User: Which surface of the Death on curing protein does this nanobody cover?

Target: MITLTKDQIIMLHEAIYERYGGALGVLNEGMLDSALQAPFQTFGGEELYPETKDKIIRLAYGLIKNHSFRDGNKRIGALVLLTLLEINGYHVNASNEEFVDIIMGIAASEKDDEDLKKWVEKHIGS

Starting nanobody: QVQLVESGGGLVQPGGSLRLSCVDSRSMSGSILLNWYRQAPGKERELVAALLLTGFPAYADSVKGRFTISRDNAKNTVYLQMRDLKPEDTAVYYCNLLDIDVYQPRPWGQGTQVTVSS

Structure prediction before any mutation:
Amino acid sequence: MITLTKDQIIMLHEAIYERYGGALGVLNEGMLDSALQAPFQTFGGEELYPETKDKIIRLAYGLIKNHSFRDGNKRIGALVLLTLLEINGYHVNASNEEFVDIIMGIAASEKDDEDLKKWVEKHIGS
Amino acid sequence: QVQLVESGGGLVQPGGSLRLSCVDSRSMSGSILLNWYRQAPGKERELVAALLLTGFPAYADSVKGRFTISRDNAKNTVYLQMRDLKPEDTAVYYCNLLDIDVYQPRPWGQGTQVTVSS
Repeated sequence: MITLTKDQIIMLHEAIYERYGGALGVLNEGMLDSALQAPFQTFGGEELYPETKDKIIRLAYGLIKNHSFRDGNKRIGALVLLTLLEINGYHVNASNEEFVDIIMGIAASEKDDEDLKKWVEKHIGS
Repeated sequence: QVQLVESGGGLVQPGGSLRLSCVDSRSMSGSILLNWYRQAPGKERELVAALLLTGFPAYADSVKGRFTISRDNAKNTVYLQMRDLKPEDTAVYYCNLLDIDVYQPRPWGQGTQVTVSS
């Protein structure tokens, strides 16, 4: 899995701040670390998220929901999802509106990580 | 963001070098990810190299140490420097980018053919 480091995710968040404004900075570093580690959790020696795309989905979900940054948690989760899918060979074929709709649904707790997984599986590979 | 234009391909012998160019007629200031892909006959398109807005590169294992991705903002150009070319590098090469303001990649361009043969 080709991935982003914590520092690279923070730098991407800084670019979001520069473009869209809001409150800059990490609010809770422990929650950021939790989001970064969750994709690699094991149970009984077995990975909970064995496939690369499932790890990417779990990371993006955690970035949206964990409130790791003072602001821009939806955007950092969305951009990390797209970046990691593309660099791991999962070309996303969806309109901007379709993508915004799933991200907003997750942020509003109307949709969960299983919904994001189904969305990703529907829109990759074309 | 309409099209990126790939160039610099050609016929080269094994062990040779080529530098591919990808030109954007617009400013690249909003780009967060710049990619090179390739597609060999009968195979799926695969990522070759990526350059993050931070300047950090990523490479496919098959090209590490032989290929270098770089960017020249003054020329709105992304380069792929290929060294020690092998027959398995024969493919059409494409560039693409992800803008911070747009959540989907741009359409694929025409690409540039690289052929490694004796």

Reply: It covers a mostly helical face, where hydrophobic target residues such as Leu12, Leu79, Leu82 and Ile87 lie alongside the charged Arg19 and Glu86. All structures and outcomes here are computed predictions, with no binding measured. Numbering runs sequentially along each chain and follows no antibody scheme.

User: What happens with Ile32→Gly in CDR1, Phe56→Trp in CDR2 and Leu98→Ile in CDR3?

Reply: This design is predicted to bind worse than the start, which remains the running best. Originally, binder Ile32 rests on target Leu12 and Leu79, Phe56 on target Gln8, and Leu98 on target Leu82. The mutant cannot be placed reliably. Glycine may leave a hydrophobic gap, but the mutations' effects are inseparable.

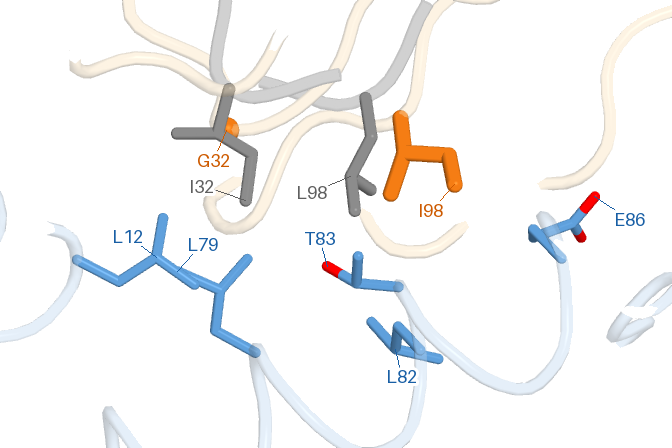
Leu98→Ile and Ile32→Gly near target Leu12, Leu79 and Leu82, with old side chains gray, new ones orange and target residues blue. These views use one predicted model apiece and draw its polar contacts as dashes; the discussion ignores those that don't recur across predictions.

User: What about Leu52→Phe in CDR2?

Reply: Predicted binding is better, making this the running best. Leucine touches only target Leu4, while phenylalanine also reaches Gln8, Leu12 and Thr83, so the larger ring probably fills this space more completely. Contact with target Met11 passes from binder Thr54 to Leu53.

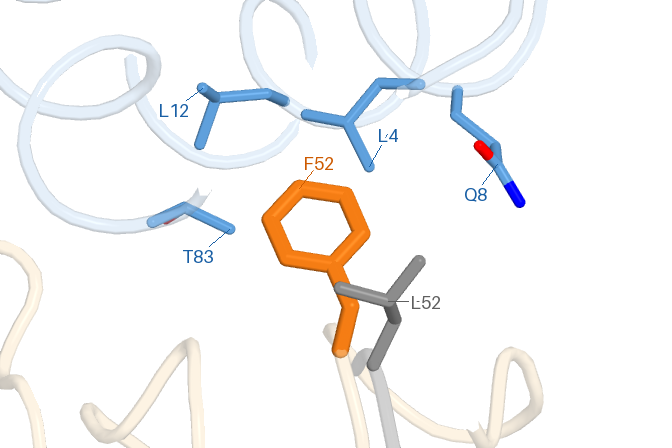
Leu52→Phe with target Leu4, Gln8, Leu12 and Thr83.

User: And adding Ala58→His in CDR2, with Gln104→Ala and Pro105→Asp in CDR3?

Reply: The design is predicted to bind better, and all three carry forward. His58 lies against target Ile2 and Ile87, where alanine only grazes Ile2. Position 104 trades packing on target Ser95 and Asn96 for Ala94, Phe99 and a backbone hydrogen bond to Asn96. Position 105 leaves target His91 and makes backbone hydrogen bonds with Ala94 and Asn96. Binder Arg106 gains a salt bridge to target Glu86, although binder Tyr103 loses contacts. No single mutation can take the credit.

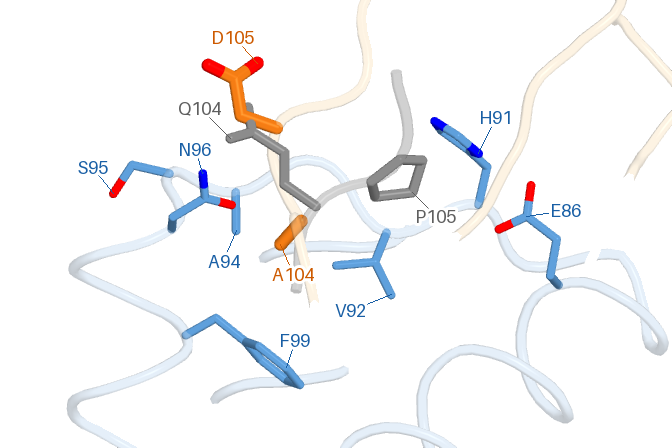
Gln104→Ala and Pro105→Asp with target His91, Ala94, Asn96 and Phe99.

User: How do Phe52→Asp, Tyr103→Ile and Arg106→Leu fare?

Reply: They are predicted to bind far worse than the running best. Asp52 gives up the ring's packing, Leu106 loses the bridge to target Glu86, and the nanobody shifts. Ile103 finds target Leu82, Val92, Ala94 and Phe99 without rescuing the design. Putting a charge at the largely nonpolar site of position 52 is one plausible cost.

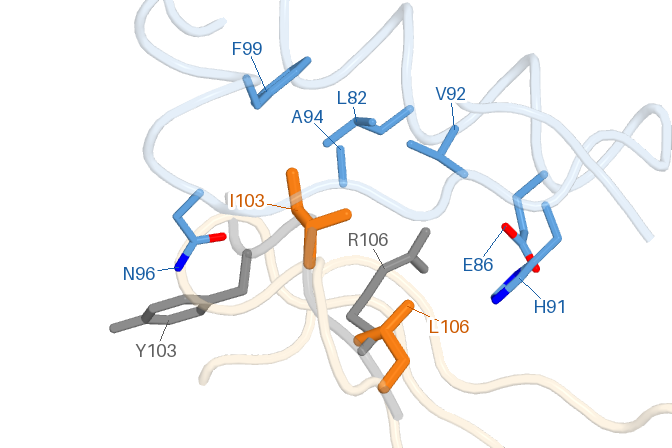
Tyr103→Ile and Arg106→Leu with target Leu82, Glu86, Asn96 and Phe99.

User: What does Asp105→Asn do?

Reply: Predicted binding is about the same, so Asp105 stays. The hydrogen bond to target Asn96 goes, but the one to Ala94 survives. That bond joins the two backbones, which may explain why the side chain's charge matters little.

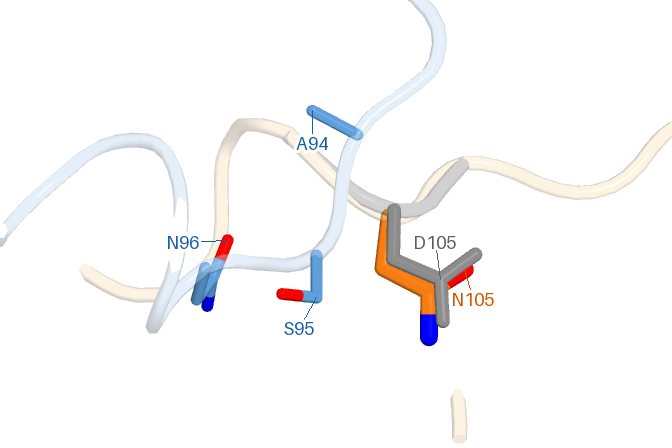
Asp105→Asn with target Ala94, Ser95 and Asn96.

User: And Asp101→Tyr in CDR3?

Reply: The prediction is far worse binding, and aspartate is kept. It forms a salt bridge with target Arg19 and a hydrogen bond to Tyr20, whereas tyrosine merely leans on Tyr20. Losing those polar interactions probably hurts, and CDR2 also loses some packing on target Met11 and Leu12.

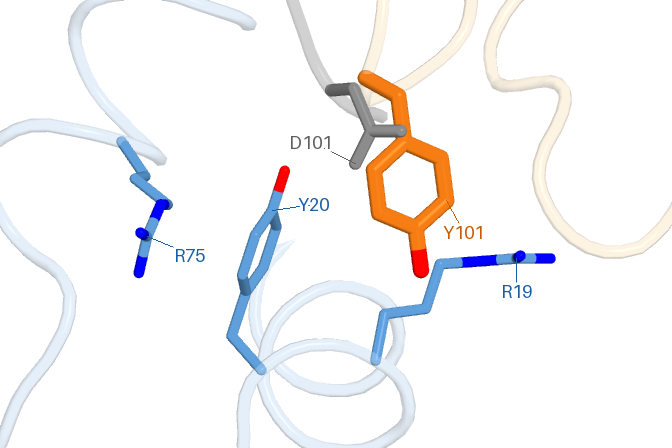
Asp101→Tyr with target Arg19, Tyr20 and Arg75.

User: What if Phe52→Leu restores the original residue?

Reply: The reversal is predicted to bind worse, so Phe52 remains. Leucine again reaches only target Leu4, and binder Phe56 comes away from target Gln8 and Met11. The ring seems to support its neighbours' packing as well as supplying its own.

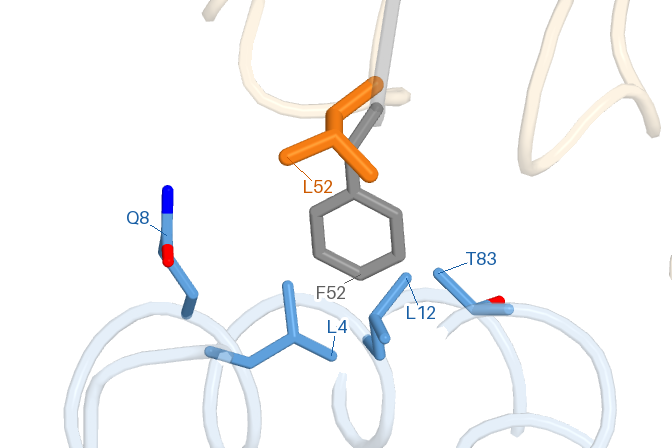
Phe52→Leu with target Leu4, Gln8, Leu12 and Thr83.

User: How about Leu33→Phe and Asn35→Gly in CDR1, plus Asp101→Glu?

Reply: Modelled binding is far worse, and none is retained. Phe33 keeps leucine's contacts with target Glu86 and Ile87 but loses Thr83, while Gly35 gives up a faint touch on Glu86. Glu101 preserves the bonds to target Arg19 and Tyr20. Binder Phe52 loses target Gln8 and Leu12, so disturbed packing may be responsible, though the mutation behind it is unclear.

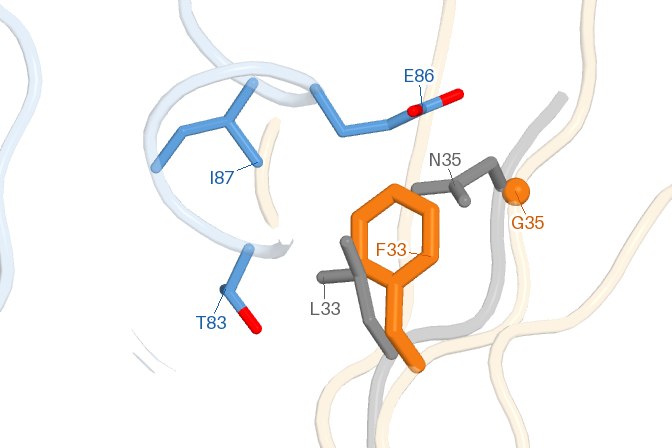
Leu33→Phe and Asn35→Gly with target Thr83, Glu86 and Ile87.

User: What comes of Phe52→Leu, Phe56→Lys and Asp101→Lys?

Reply: This combination is expected to bind far worse and is dropped. Leu52 holds only target Leu4, and Lys56 just brushes target Gln8, where the ring covers Gln8 and Met11. Lys101 rests on target Tyr20 without aspartate's polar bonds. Its positive charge may also repel target Arg19, compounding the lost aromatic packing.

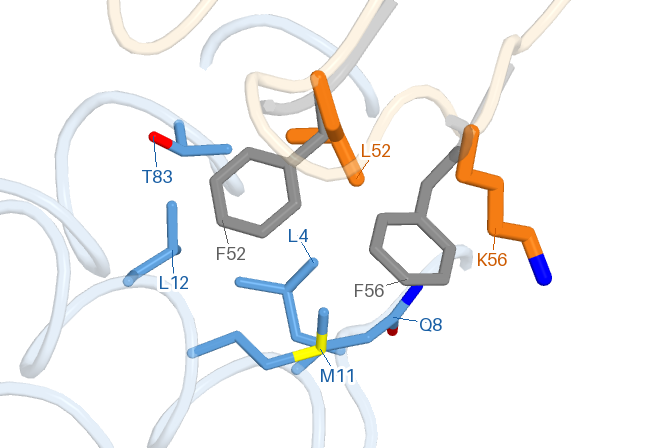
Phe52→Leu and Phe56→Lys with target Leu4, Gln8, Met11 and Leu12.

User: And Leu33→Asn, Phe52→Ser and, in the binder's CDR3, Asn96→Phe?

Reply: Far worse binding is predicted, leaving the running best unchanged. No dependable pose emerges, so the new contacts are unknown. Binder Asn96 originally only skims target His91, whereas Leu33 and Phe52 are well packed around target Thr83. Making those two polar plausibly removes important hydrophobic surface.

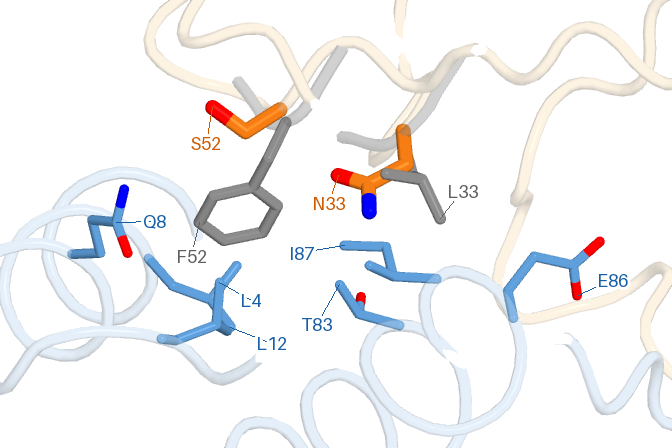
Phe52→Ser and Leu33→Asn, laid onto the earlier design's pose, with target Leu4, Leu12, Thr83 and Ile87.

User: What about Arg106→Ile alone?

Reply: Expected binding is essentially unchanged, and Arg106 stays. Isoleucine loses the salt bridge to target Glu86 and finds no lasting partner. Either that bridge adds little, or new contacts from binder Tyr103 to target Arg75 and Ala78 compensate.

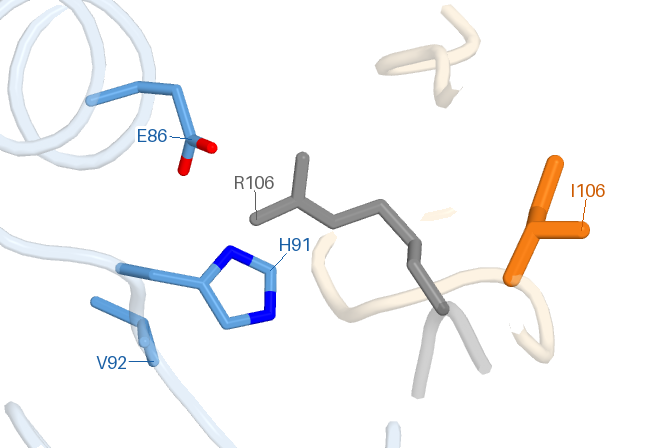
Arg106→Ile with target Glu86, His91 and Val92.

User: How does Ala50→Met in CDR2 do with Asp99→Ser and Val102→Ile in CDR3?

Reply: The design is predicted to bind far worse and is set aside. Met50 meets target Ile87 more fully than alanine, and position 99 remains marginal against target Leu79. Val102 sits against target Arg75, Leu79 and Phe99, but isoleucine leaves them and scarcely reaches Asn96. That site may not suit a longer side chain, although this mutation is not isolated.

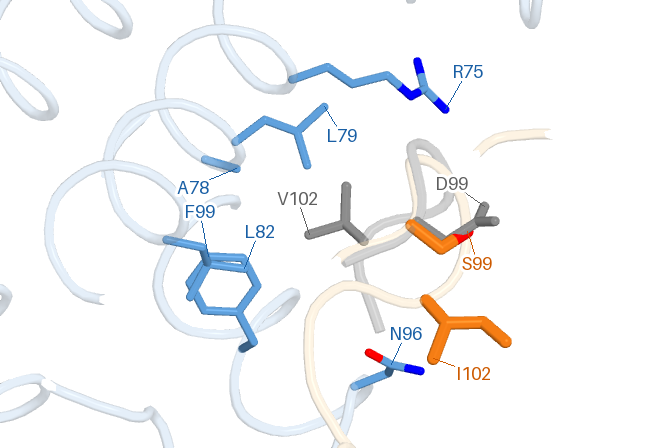
Val102→Ile and Asp99→Ser with target Arg75, Leu79, Asn96 and Phe99.

User: And Val102→Pro?

Reply: It is predicted to bind better and becomes the running best. Proline keeps target Arg75 and Leu79 and exchanges Phe99 for Ala78. Binder Asp99 takes over the salt bridge to target Arg19 from binder Asp101, which also loses its bond to target Tyr20. Binder Ile100 now reaches that tyrosine, and Tyr103 regains a backbone hydrogen bond to target Asn96. Proline's compact, rigid ring may favor this loop arrangement.

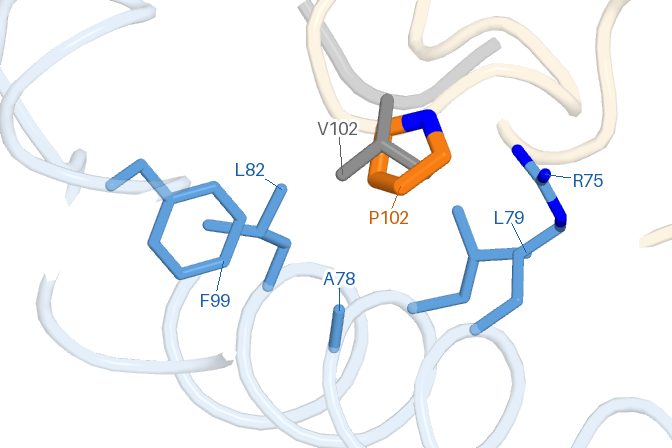
Val102→Pro with target Arg75, Ala78, Leu79 and Phe99.

User: What does His58→Asn change?

Reply: Predicted binding stays level, and His58 is kept. The smaller asparagine hardly reaches target Ile2 and Ile87, suggesting that histidine's packing there contributes little.

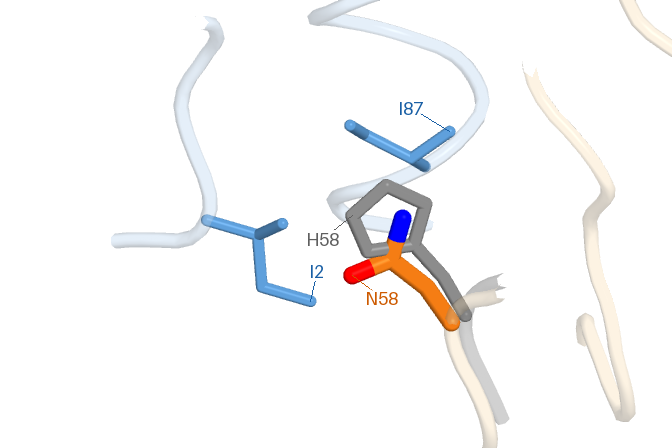
His58→Asn with target Ile2 and Ile87.

User: What about Ile32→His, Tyr103→Met and Arg106→His?

Reply: Together they are predicted to bind far worse, so none carries forward. His32 keeps target Leu12 and Leu79 and adds a hydrogen bond to Thr83. Met103 retains target Phe99 and Val100 and adds Ile103, while His106 loses the bridge to target Glu86. Binder Leu33 and Phe52 both lose contacts, perhaps because a polar ring at 32 fits poorly against the leucines, but the cause is uncertain.

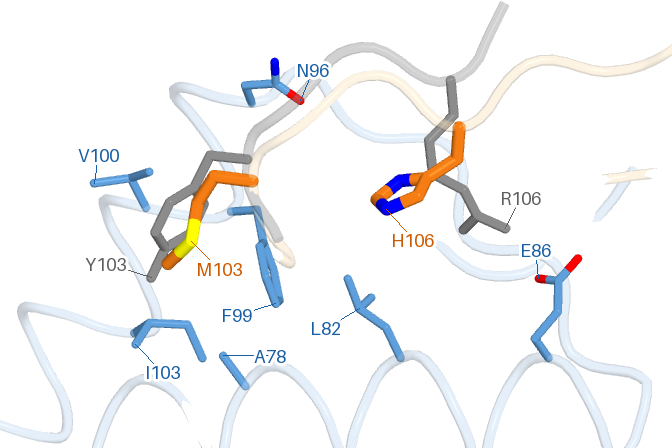
Tyr103→Met and Arg106→His with target Glu86, Phe99, Val100 and Ile103.

User: And Ile100→Val in CDR3?

Reply: Computed binding is much the same, so Ile100 stays. The shorter valine loses target Tyr20 but still covers Ala15, Ile16 and Arg19, which appears sufficient.

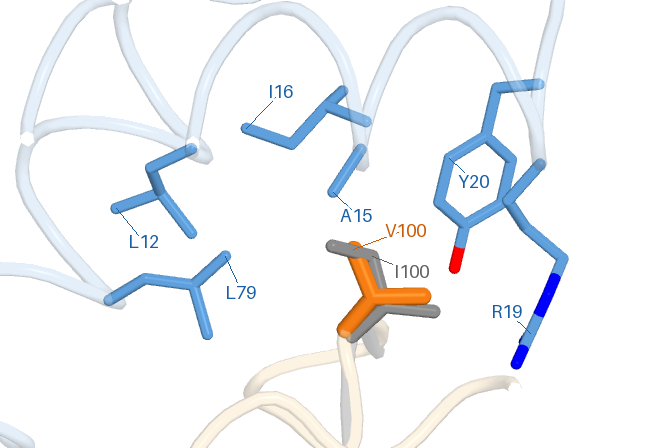
Ile100→Val with target Ala15, Ile16, Arg19 and Tyr20.

User: Which design is best overall?

Reply: The one carrying Leu52→Phe, Ala58→His, Val102→Pro, Gln104→Ala and Pro105→Asp. It is predicted to bind far better than the start, with a confidently modelled interface.

Its sequence: QVQLVESGGGLVQPGGSLRLSCVDSRSMSGSILLNWYRQAPGKERELVAALFLTGFPHYADSVKGRFTISRDNAKNTVYLQMRDLKPEDTAVYYCNLLDIDPYADRPWGQGTQVTVSS

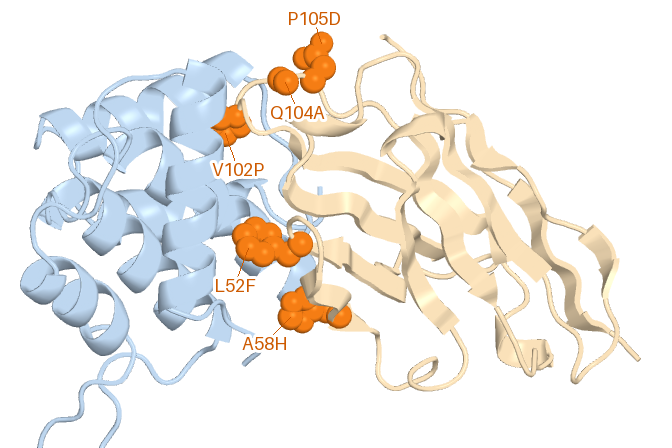
The whole final complex, with the target pale blue, the binder pale orange and side chains that differ from the start as orange spheres.

User: What does this target want from a binder?

Reply: The predictions favor closely fitted hydrophobic packing. The clearest evidence supports an aromatic ring at binder 52, against target Leu4, Gln8 and Thr83, and proline at binder 102, against target Arg75, Ala78 and Leu79. Binder Ile32, Leu33, Phe56, Leu98 and Tyr103 extend the packing, though they are only mutated in combinations. At binder 100, either isoleucine or valine serves.

They also appear to favor an acidic CDR3 side chain near target Arg19, supplied by Asp101 or, once Pro102 is present, Asp99. Binder positions 58, 105 and 106 tolerate the single replacements Asn, Asn and Ile respectively.

They disfavor leucine at 52 and tyrosine in place of a bridging Asp101. Less certainly, they disfavor small polar residues at 52, glycine or histidine at 32, and extra bulk at 33 or 102. New local contacts can accompany worse predicted binding, so a mutation is best judged by what happens across the whole interface.